Designing a minibinder against a Streptomycetaceae hemerythrin domain-containing protein

The binder covered a mostly helical surface of this hemerythrin domain-containing protein, where nonpolar side chains lay among charged ones, along with parts of nearby loops. All structures and binding effects described here were inferred by computation, and none was observed experimentally.

Target sequence: MGHGGNVIEELMADHREVQVIFGKIQEMTAGGQRLRDLVDEVTIELVRHSVAEEQYLYPAVREHLQGGDSLADKETEDHSRVEKILKRLENMDTDDAQMSPLLQQLMDEVAAHVQDEETNLFPMLRRACTPEQLDDLGDKIRRAKAMAPTRPHPSAPSTPAASKLLAPGTGLVDRARDFVTGRGES

Starting binder, 65 residues in three helices: SLKEELMEIFKGMSFYEALKLYMKLYEEFEKEFEESGSGSDDYEEFLEFMEDLFEEFLEYYKKKR

Folding the sequences together gives this model.
Amino acid sequence: MGHGGNVIEELMADHREVQVIFGKIQEMTAGGQRLRDLVDEVTIELVRHSVAEEQYLYPAVREHLQGGDSLADKETEDHSRVEKILKRLENMDTDDAQMSPLLQQLMDEVAAHVQDEETNLFPMLRRACTPEQLDDLGDKIRRAKAMAPTRPHPSAPSTPAASKLLAPGTGLVDRARDFVTGRGES
Amino acid sequence: SLKEELMEIFKGMSFYEALKLYMKLYEEFEKEFEESGSGSDDYEEFLEFMEDLFEEFLEYYKKKR
């Protein structure tokens, strides 16, 4: 839904989307490509959601909430545990005997994280931030989660901006290499 | 090519880590195109490139597994 909901509405919608995918996974009776596709789908949704939270939500938590640093650290630690599970699932055949218990572990970790955010963190943020601040964060979160364009940017033709993709030191490849050489984890 | 270079970098990463990198690159460059006031042709070229990259990225990881 392309709307201008606030950050809490946006993130709760993400949580519901993840829960739908988990429901489909729980209905699976066998491994195979369908299960692999569902695990990939939920991985994509969890990454979109978690990166946006780390980039915009948790800094706002640190800024606006009493005890915000401890709160944001806890939520980030949850993300790290989920990441480890997803990496294990990625490297596992869907017929592996450990697939089902690992998927259950993933669902439990995500459910606990979601419950903590929805029952503790989001209410605190709603009380600490103005409606305008929540709307602004919502806009930033939607932008951070974009992985494909939904509409063209209207304007006159231009020739120079493709050079940003190739620019030495600042282009796409150079930034990707910087991420790999250790900056992305710090 | 640019896409080939980026795919070589992604292939050295887990699916999860490559997704995080893709999302970070997408956001940083989209923001820079918006702030610069670039023409829509350049922005559209970027968006088309990123879409093609994402599709190839997903196809790679599906076939790898």

Each mutant was made from and compared with the working design, meaning the best one so far, initially the starting binder. Target residues are labelled as such; all others belong to the binder.

1. Leu47Ile + Arg65Gln. Leu47 had no consistent contact, while Arg65 touched target Arg36 and Glu90 and formed a salt bridge with target Asp40. The pair was predicted to be harmless but was not kept. Gln65 rested against target Arg36 and Asp40, so losing the bridge may have been offset by relieving repulsion between the arginines.

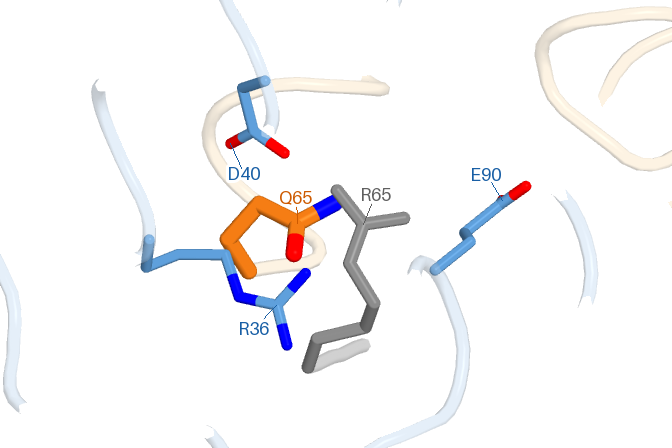
Arg65Gln with target Arg36, Asp40 and Glu90, showing the old side chain in gray, the new in orange and target residues in blue. These views use one predicted model apiece and draw its polar contacts as dashes; the text counts only contacts that most of the models share.

2. Phe29Ser. In the second helix, Phe29 lay against target Lys164, Leu165, Gly171, Leu172 and Arg175. The change was computed to be unfavorable and was dropped. The mutant could not be placed reliably, probably because a small polar serine cannot fill the ring's largely nonpolar site.

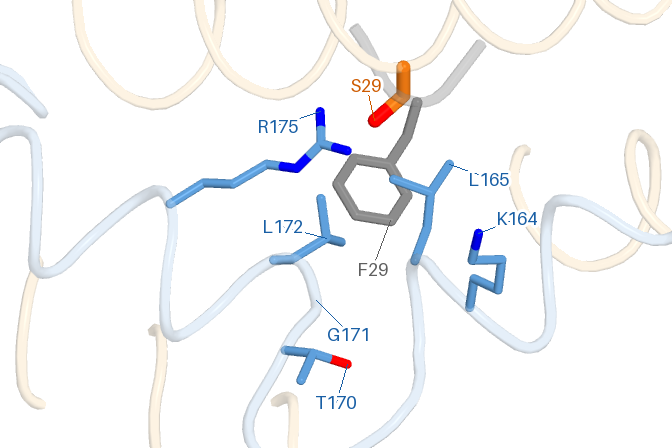
Phe29Ser with target Lys164, Leu165, Leu172 and Arg175.

3. Ser14Asp + Phe15Tyr. Loop residue Ser14 grazed target Lys87 and Glu90, and Phe15 contacted target Asp40, Thr43, Ile44 and Glu90. Together the changes were predicted to impair binding and were discarded. No dependable complex emerged. Aspartate might repel target Glu90, or the added hydroxyl might be costly to bury.

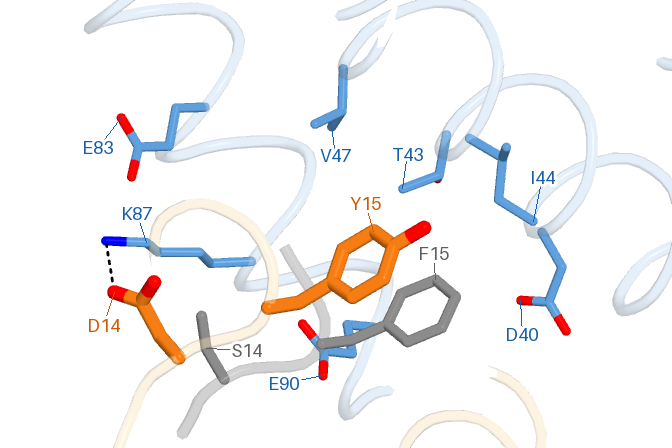
Ser14Asp + Phe15Tyr with target Asp40, Thr43, Ile44, Lys87 and Glu90.

4. Leu25Trp + Ser40Leu. Leu25 nestled against target Leu172, Arg175 and Ala176, whereas Ser40, in a loop, had no regular partner. This mutant was predicted to be very harmful and was rejected. Its placement was uncertain. Crowding by tryptophan seems plausible, although that change was not tested alone.

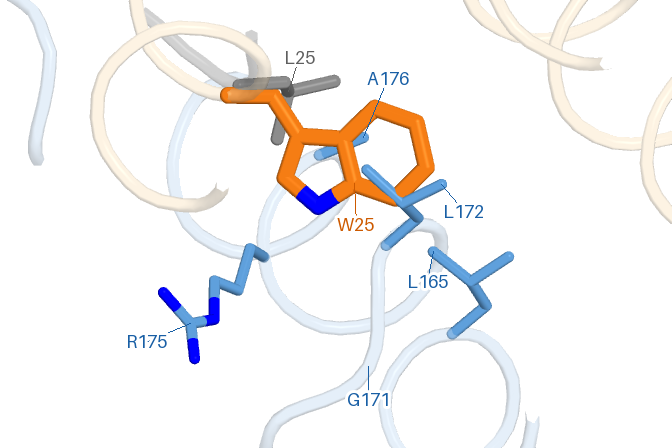
Leu25Trp overlaid on the earlier design's pose, with target Leu172, Arg175 and Ala176.

5. Ser40Asp. Here the same loop serine changed by itself. The computed effect was neutral, and the working design stayed. Asp40 found no steady partner either. Elsewhere, contacts with target Ala146 and Met147 appeared while some with target Lys164 and Leu165 disappeared.

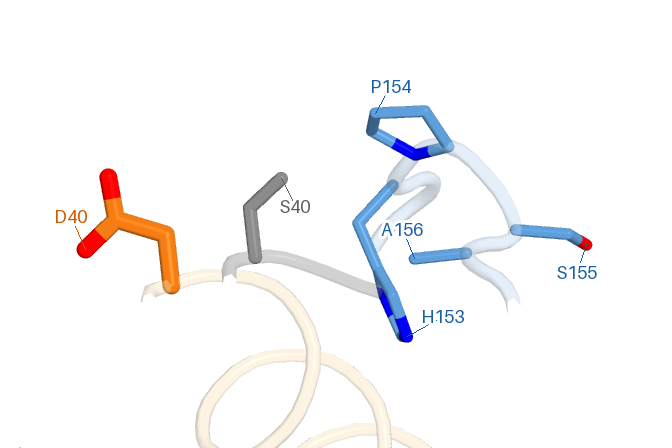
Ser40Asp with target His153, Pro154, Ser155 and Ala156.

6. Gly39Leu. This neighboring loop glycine also lacked a lasting contact. Predicted binding was essentially unchanged, so glycine remained. Leu39 did not engage the target, suggesting that a hydrophobic side chain adds little without a surface to cover.

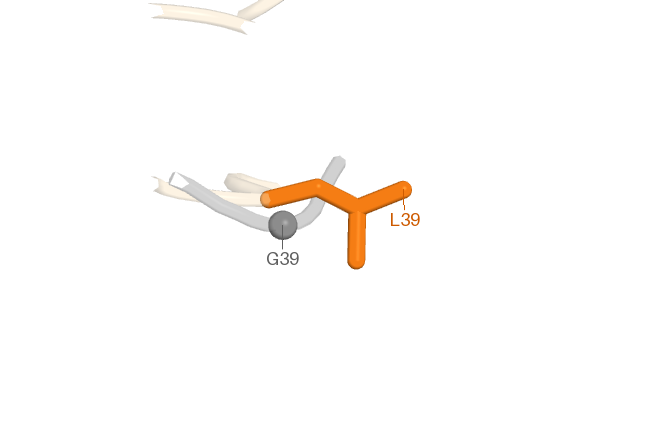
Gly39Leu, with the old binder overlaid on the new pose and no target residue close enough to draw.

7. Leu58Lys. In the third helix, Leu58 only brushed target Ile44. Lysine was predicted to be harmless but was not adopted. Its contact was equally faint, which probably explains why a charge was tolerated.

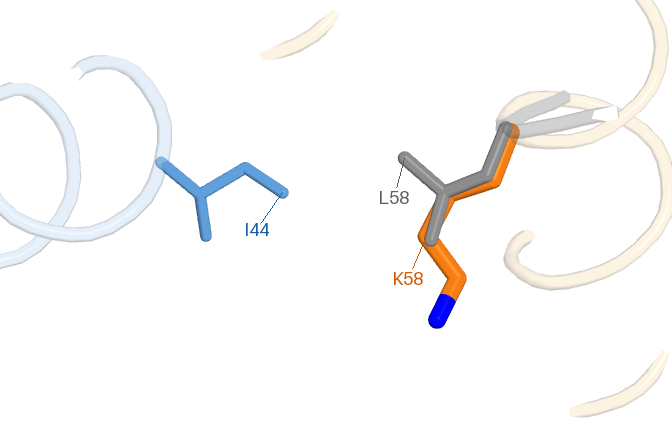
Leu58Lys with target Ile44.

8. Glu28Gln. Glu28 formed a salt bridge from the second helix to target Arg175. Removing the charge was computed to be neutral, and glutamate stayed. Gln28 hardly reached the arginine, implying that this bridge contributed little overall.

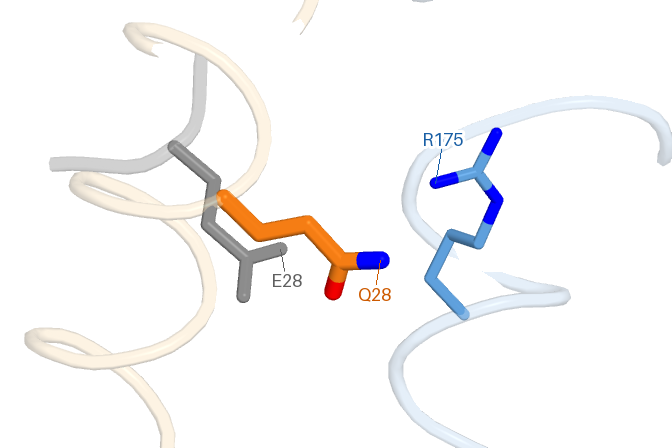
Glu28Gln with target Arg175.

9. Ser14Asn + Asp41Tyr. Ser14 skimmed target Lys87 and Glu90, and Asp41, in the third helix, had no stable contact. The pair made no appreciable predicted difference and was set aside. Asn14 leaned on target Glu90 while Tyr41 stayed unengaged, so neither original side chain appeared essential.

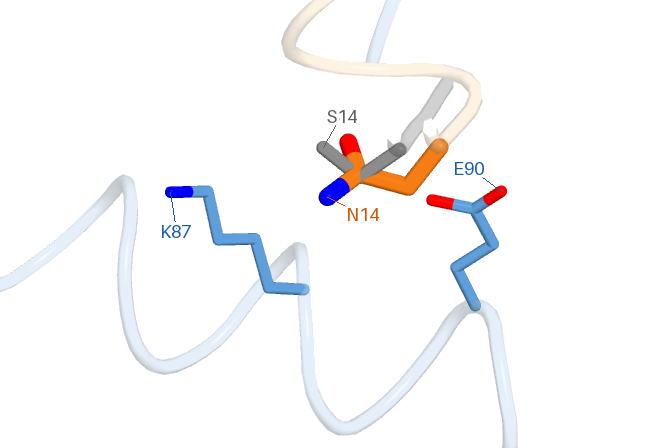
Ser14Asn with target Lys87 and Glu90.

10. Tyr16Trp + Tyr22Ile. On the second helix, Tyr16 touched target Val47, Glu83 and Leu86, and Tyr22 hydrogen-bonded to the backbone of target Met147. The combination was computed to be highly unfavorable and was dropped. No reliable arrangement was found. Tryptophan may have been too bulky, and isoleucine's side chain cannot make that hydrogen bond.

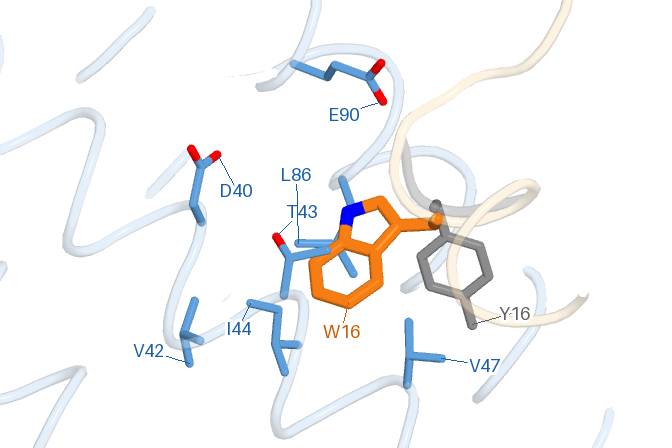
Tyr16Trp overlaid on the earlier design's pose, with target Thr43, Val47, Leu86 and Glu90.

11. Phe29Val + Lys62Ile. Phe29 occupied the site around target Leu165 and Leu172, while Lys62, in the third helix, grazed target Asp37. Predicted to impair binding severely, the mutant was rejected. Its position was unresolved. As with serine, losing the large ring is the likely cause, though Ile62 may have contributed.

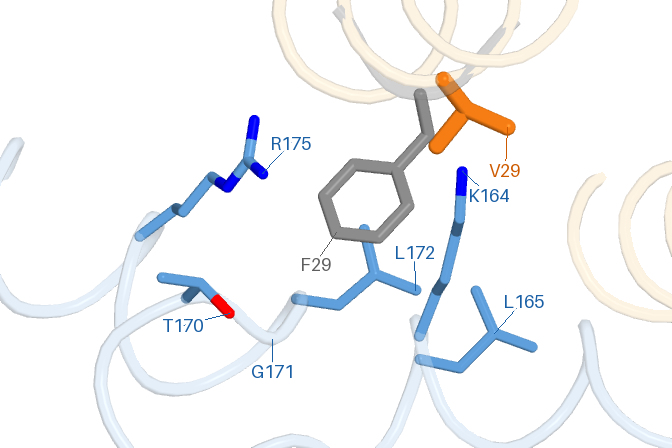
Phe29Val overlaid on the earlier design's pose, with target Leu165, Leu172 and Arg175.

12. Tyr16Arg + Met23Asp. Tyr16 met target Val47, Glu83 and Leu86, and Met23 covered target Val47, Arg48 and Val51. These changes were predicted to be harmful and were not kept. The modelled complex was unreliable, but both put charges near target valines, where shedding water would probably be costly.

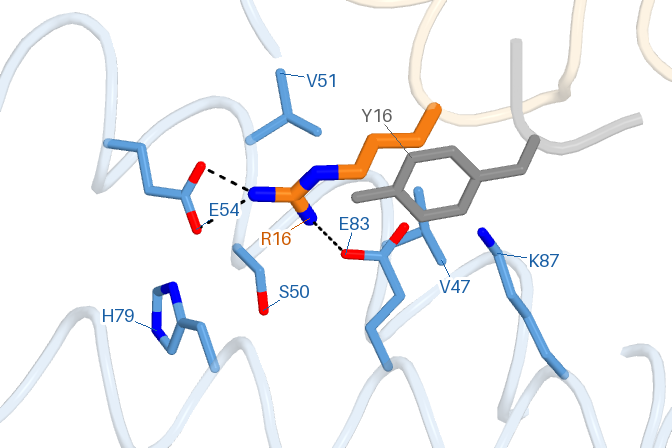
Tyr16Arg with target Val47, Val51, Glu54 and Glu83.

13. Glu27Phe. Midway along the second helix, Glu27 touched target Gln55 and hydrogen-bonded to target Tyr56. The change was predicted to improve binding greatly, and this mutant became the working design. Phe27 fitted among target Arg48, Val51, Ala52, Ala144 and Lys145, while Tyr26 gained a hydrogen bond to the backbone of target Ala144. Burying a ring between target helices probably outweighed the lost polar contact.

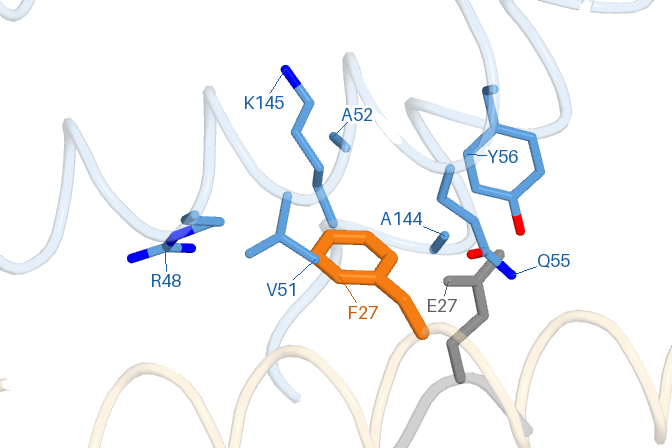
Glu27Phe with target Arg48, Val51, Ala52, Gln55, Tyr56 and Ala144.

14. Tyr26Arg. Tyr26 now lay against target Ala144 and hydrogen-bonded to the backbone of target Ala144 and Ala146. Arginine was computed to be strongly unfavorable, so tyrosine stayed. No trustworthy placement resulted. A flexible cation may have failed to reproduce the ring's fit, or been repelled by target Arg143.

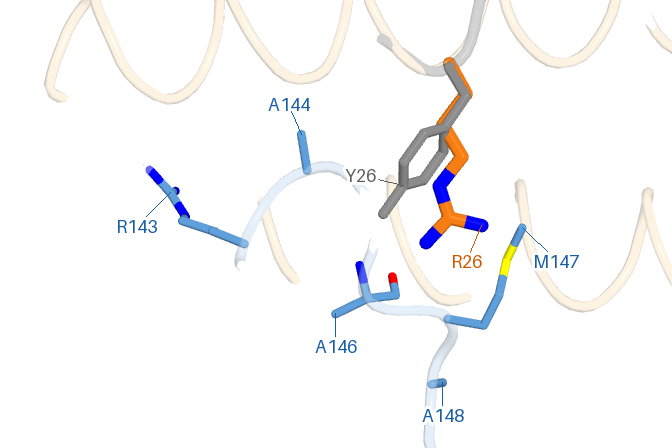
Tyr26Arg overlaid on the earlier design's pose, with target Arg143, Ala144 and Ala146.

15. Met23Lys + Phe27Ile. Both original residues touched target Arg48 and Val51, with Phe27 also reaching target Ala52 and Ala144. The pair was predicted to be harmful and was discarded. Lys23 gained hydrogen bonds to the backbone of target Ala144 and Ala146 but left target Val47, and Ile27 contacted only target Gln55 and Ala144. Poorer nonpolar coverage, or a positive charge beside target Arg48, may have outweighed the new bonds.

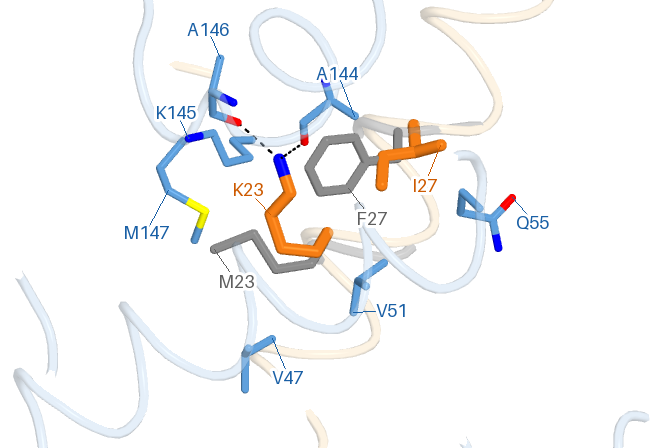
Met23Lys + Phe27Ile with target Val47, Val51, Gln55, Ala144 and Ala146.

16. Lys20Arg + Glu34Tyr. On the second helix, Lys20 formed a salt bridge with target Glu83, touched target Phe179 and sat near target Arg183; Glu34 contacted target Lys140 and Arg143. This mutant was predicted to be helpful and became the working design. Arg20 bridged to target Glu54 instead, still near target Arg183, and Tyr34 rested on target Arg143. Either arginine's longer reach or the ring's packing could account for the gain.

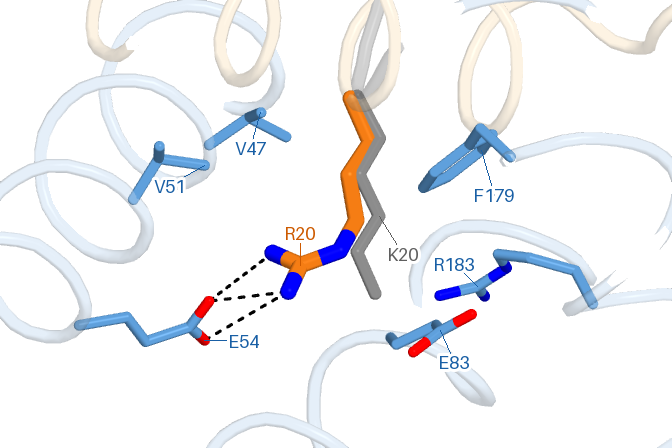
Lys20Arg with target Glu54, Glu83, Phe179 and Arg183.

17. Met23Phe + Glu28Ser. Met23 still covered target Val47, Arg48 and Val51, and Glu28 paired with target Arg175. The changes were computed to be unfavorable and were dropped. Phe23 kept those neighbors and added target Ile44, while Ser28 hydrogen-bonded to target Arg175. The contacts offer no clear explanation, though the earlier tolerance of Gln28 points tentatively to a poor fit of the rigid ring.

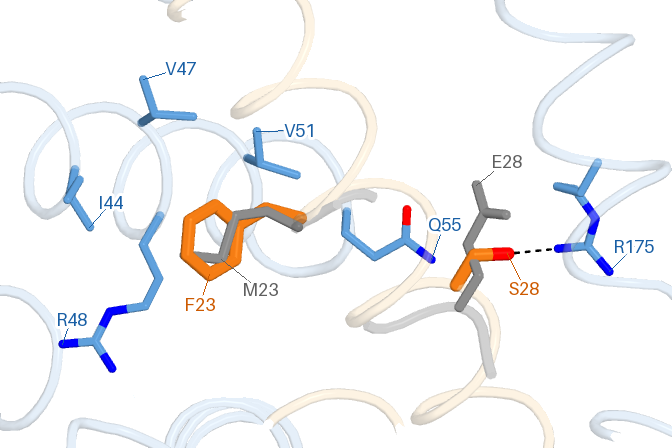
Met23Phe + Glu28Ser with target Ile44, Val47, Arg48, Val51 and Arg175.

18. Glu30Val. From the second helix, Glu30 formed a salt bridge with target Arg143 and touched target Ala144. Valine was predicted to impair binding sharply and was rejected. The mutant could not be positioned with confidence. The missing charge pair and valine's weak preference for helices are both plausible causes.

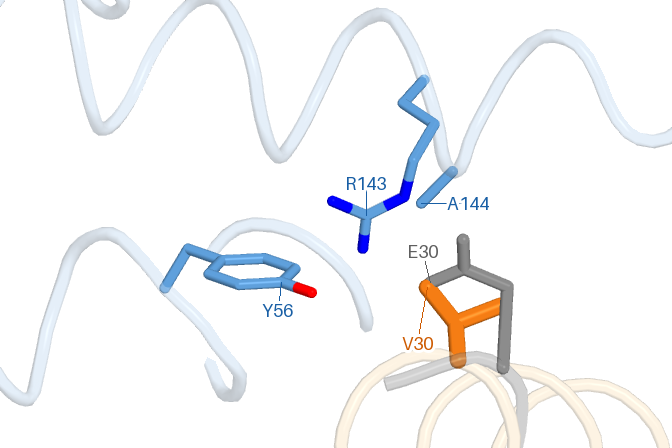
Glu30Val overlaid on the earlier design's pose, with target Tyr56, Arg143 and Ala144.

The best design overall was mutant 16, carrying Lys20Arg + Glu27Phe + Glu34Tyr. It was computed to be far more favorable than the start, with a confidently predicted interface.

Its sequence: SLKEELMEIFKGMSFYEALRLYMKLYFEFEKEFYESGSGSDDYEEFLEFMEDLFEEFLEYYKKKR

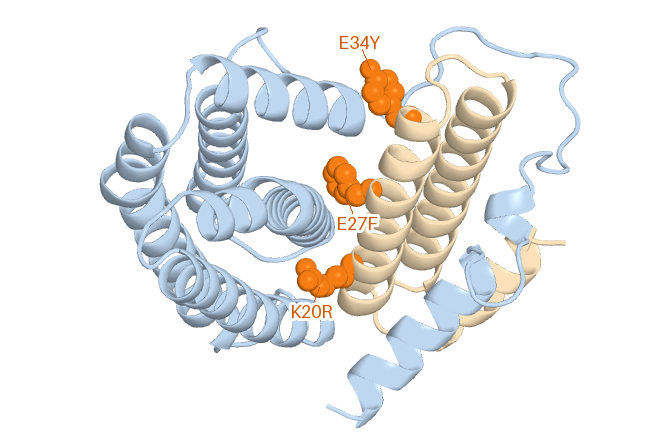
The whole final complex, with the target pale blue, the binder pale orange and the side chains from Lys20Arg + Glu27Phe + Glu34Tyr as orange spheres.

For this target, the predictions favored a second helix with closely fitting hydrophobic side chains. The clearest cases, each isolated by a single change, were Phe27 between target Val51 and Ala144, Phe29 against target Leu165 and Leu172, and Tyr26 at the backbone of target Ala144. Paired changes gave less direct support for keeping Phe15, Tyr16, Tyr22, Met23 and Leu25.

Around that core, they favored acidic Glu30 facing target Arg143, and the combination of Arg20 near target Glu54 with Tyr34 on target Arg143. Salt bridges were not equally valuable, since those from positions 28 and 65 appeared dispensable. Changes at peripheral positions such as 39, 40 and 58 offered no predicted gain. The predictions argued against shrinking Phe29, replacing Tyr26 with a cation or Glu30 with valine, and, more tentatively, adding charge or bulk where nonpolar side chains already fitted.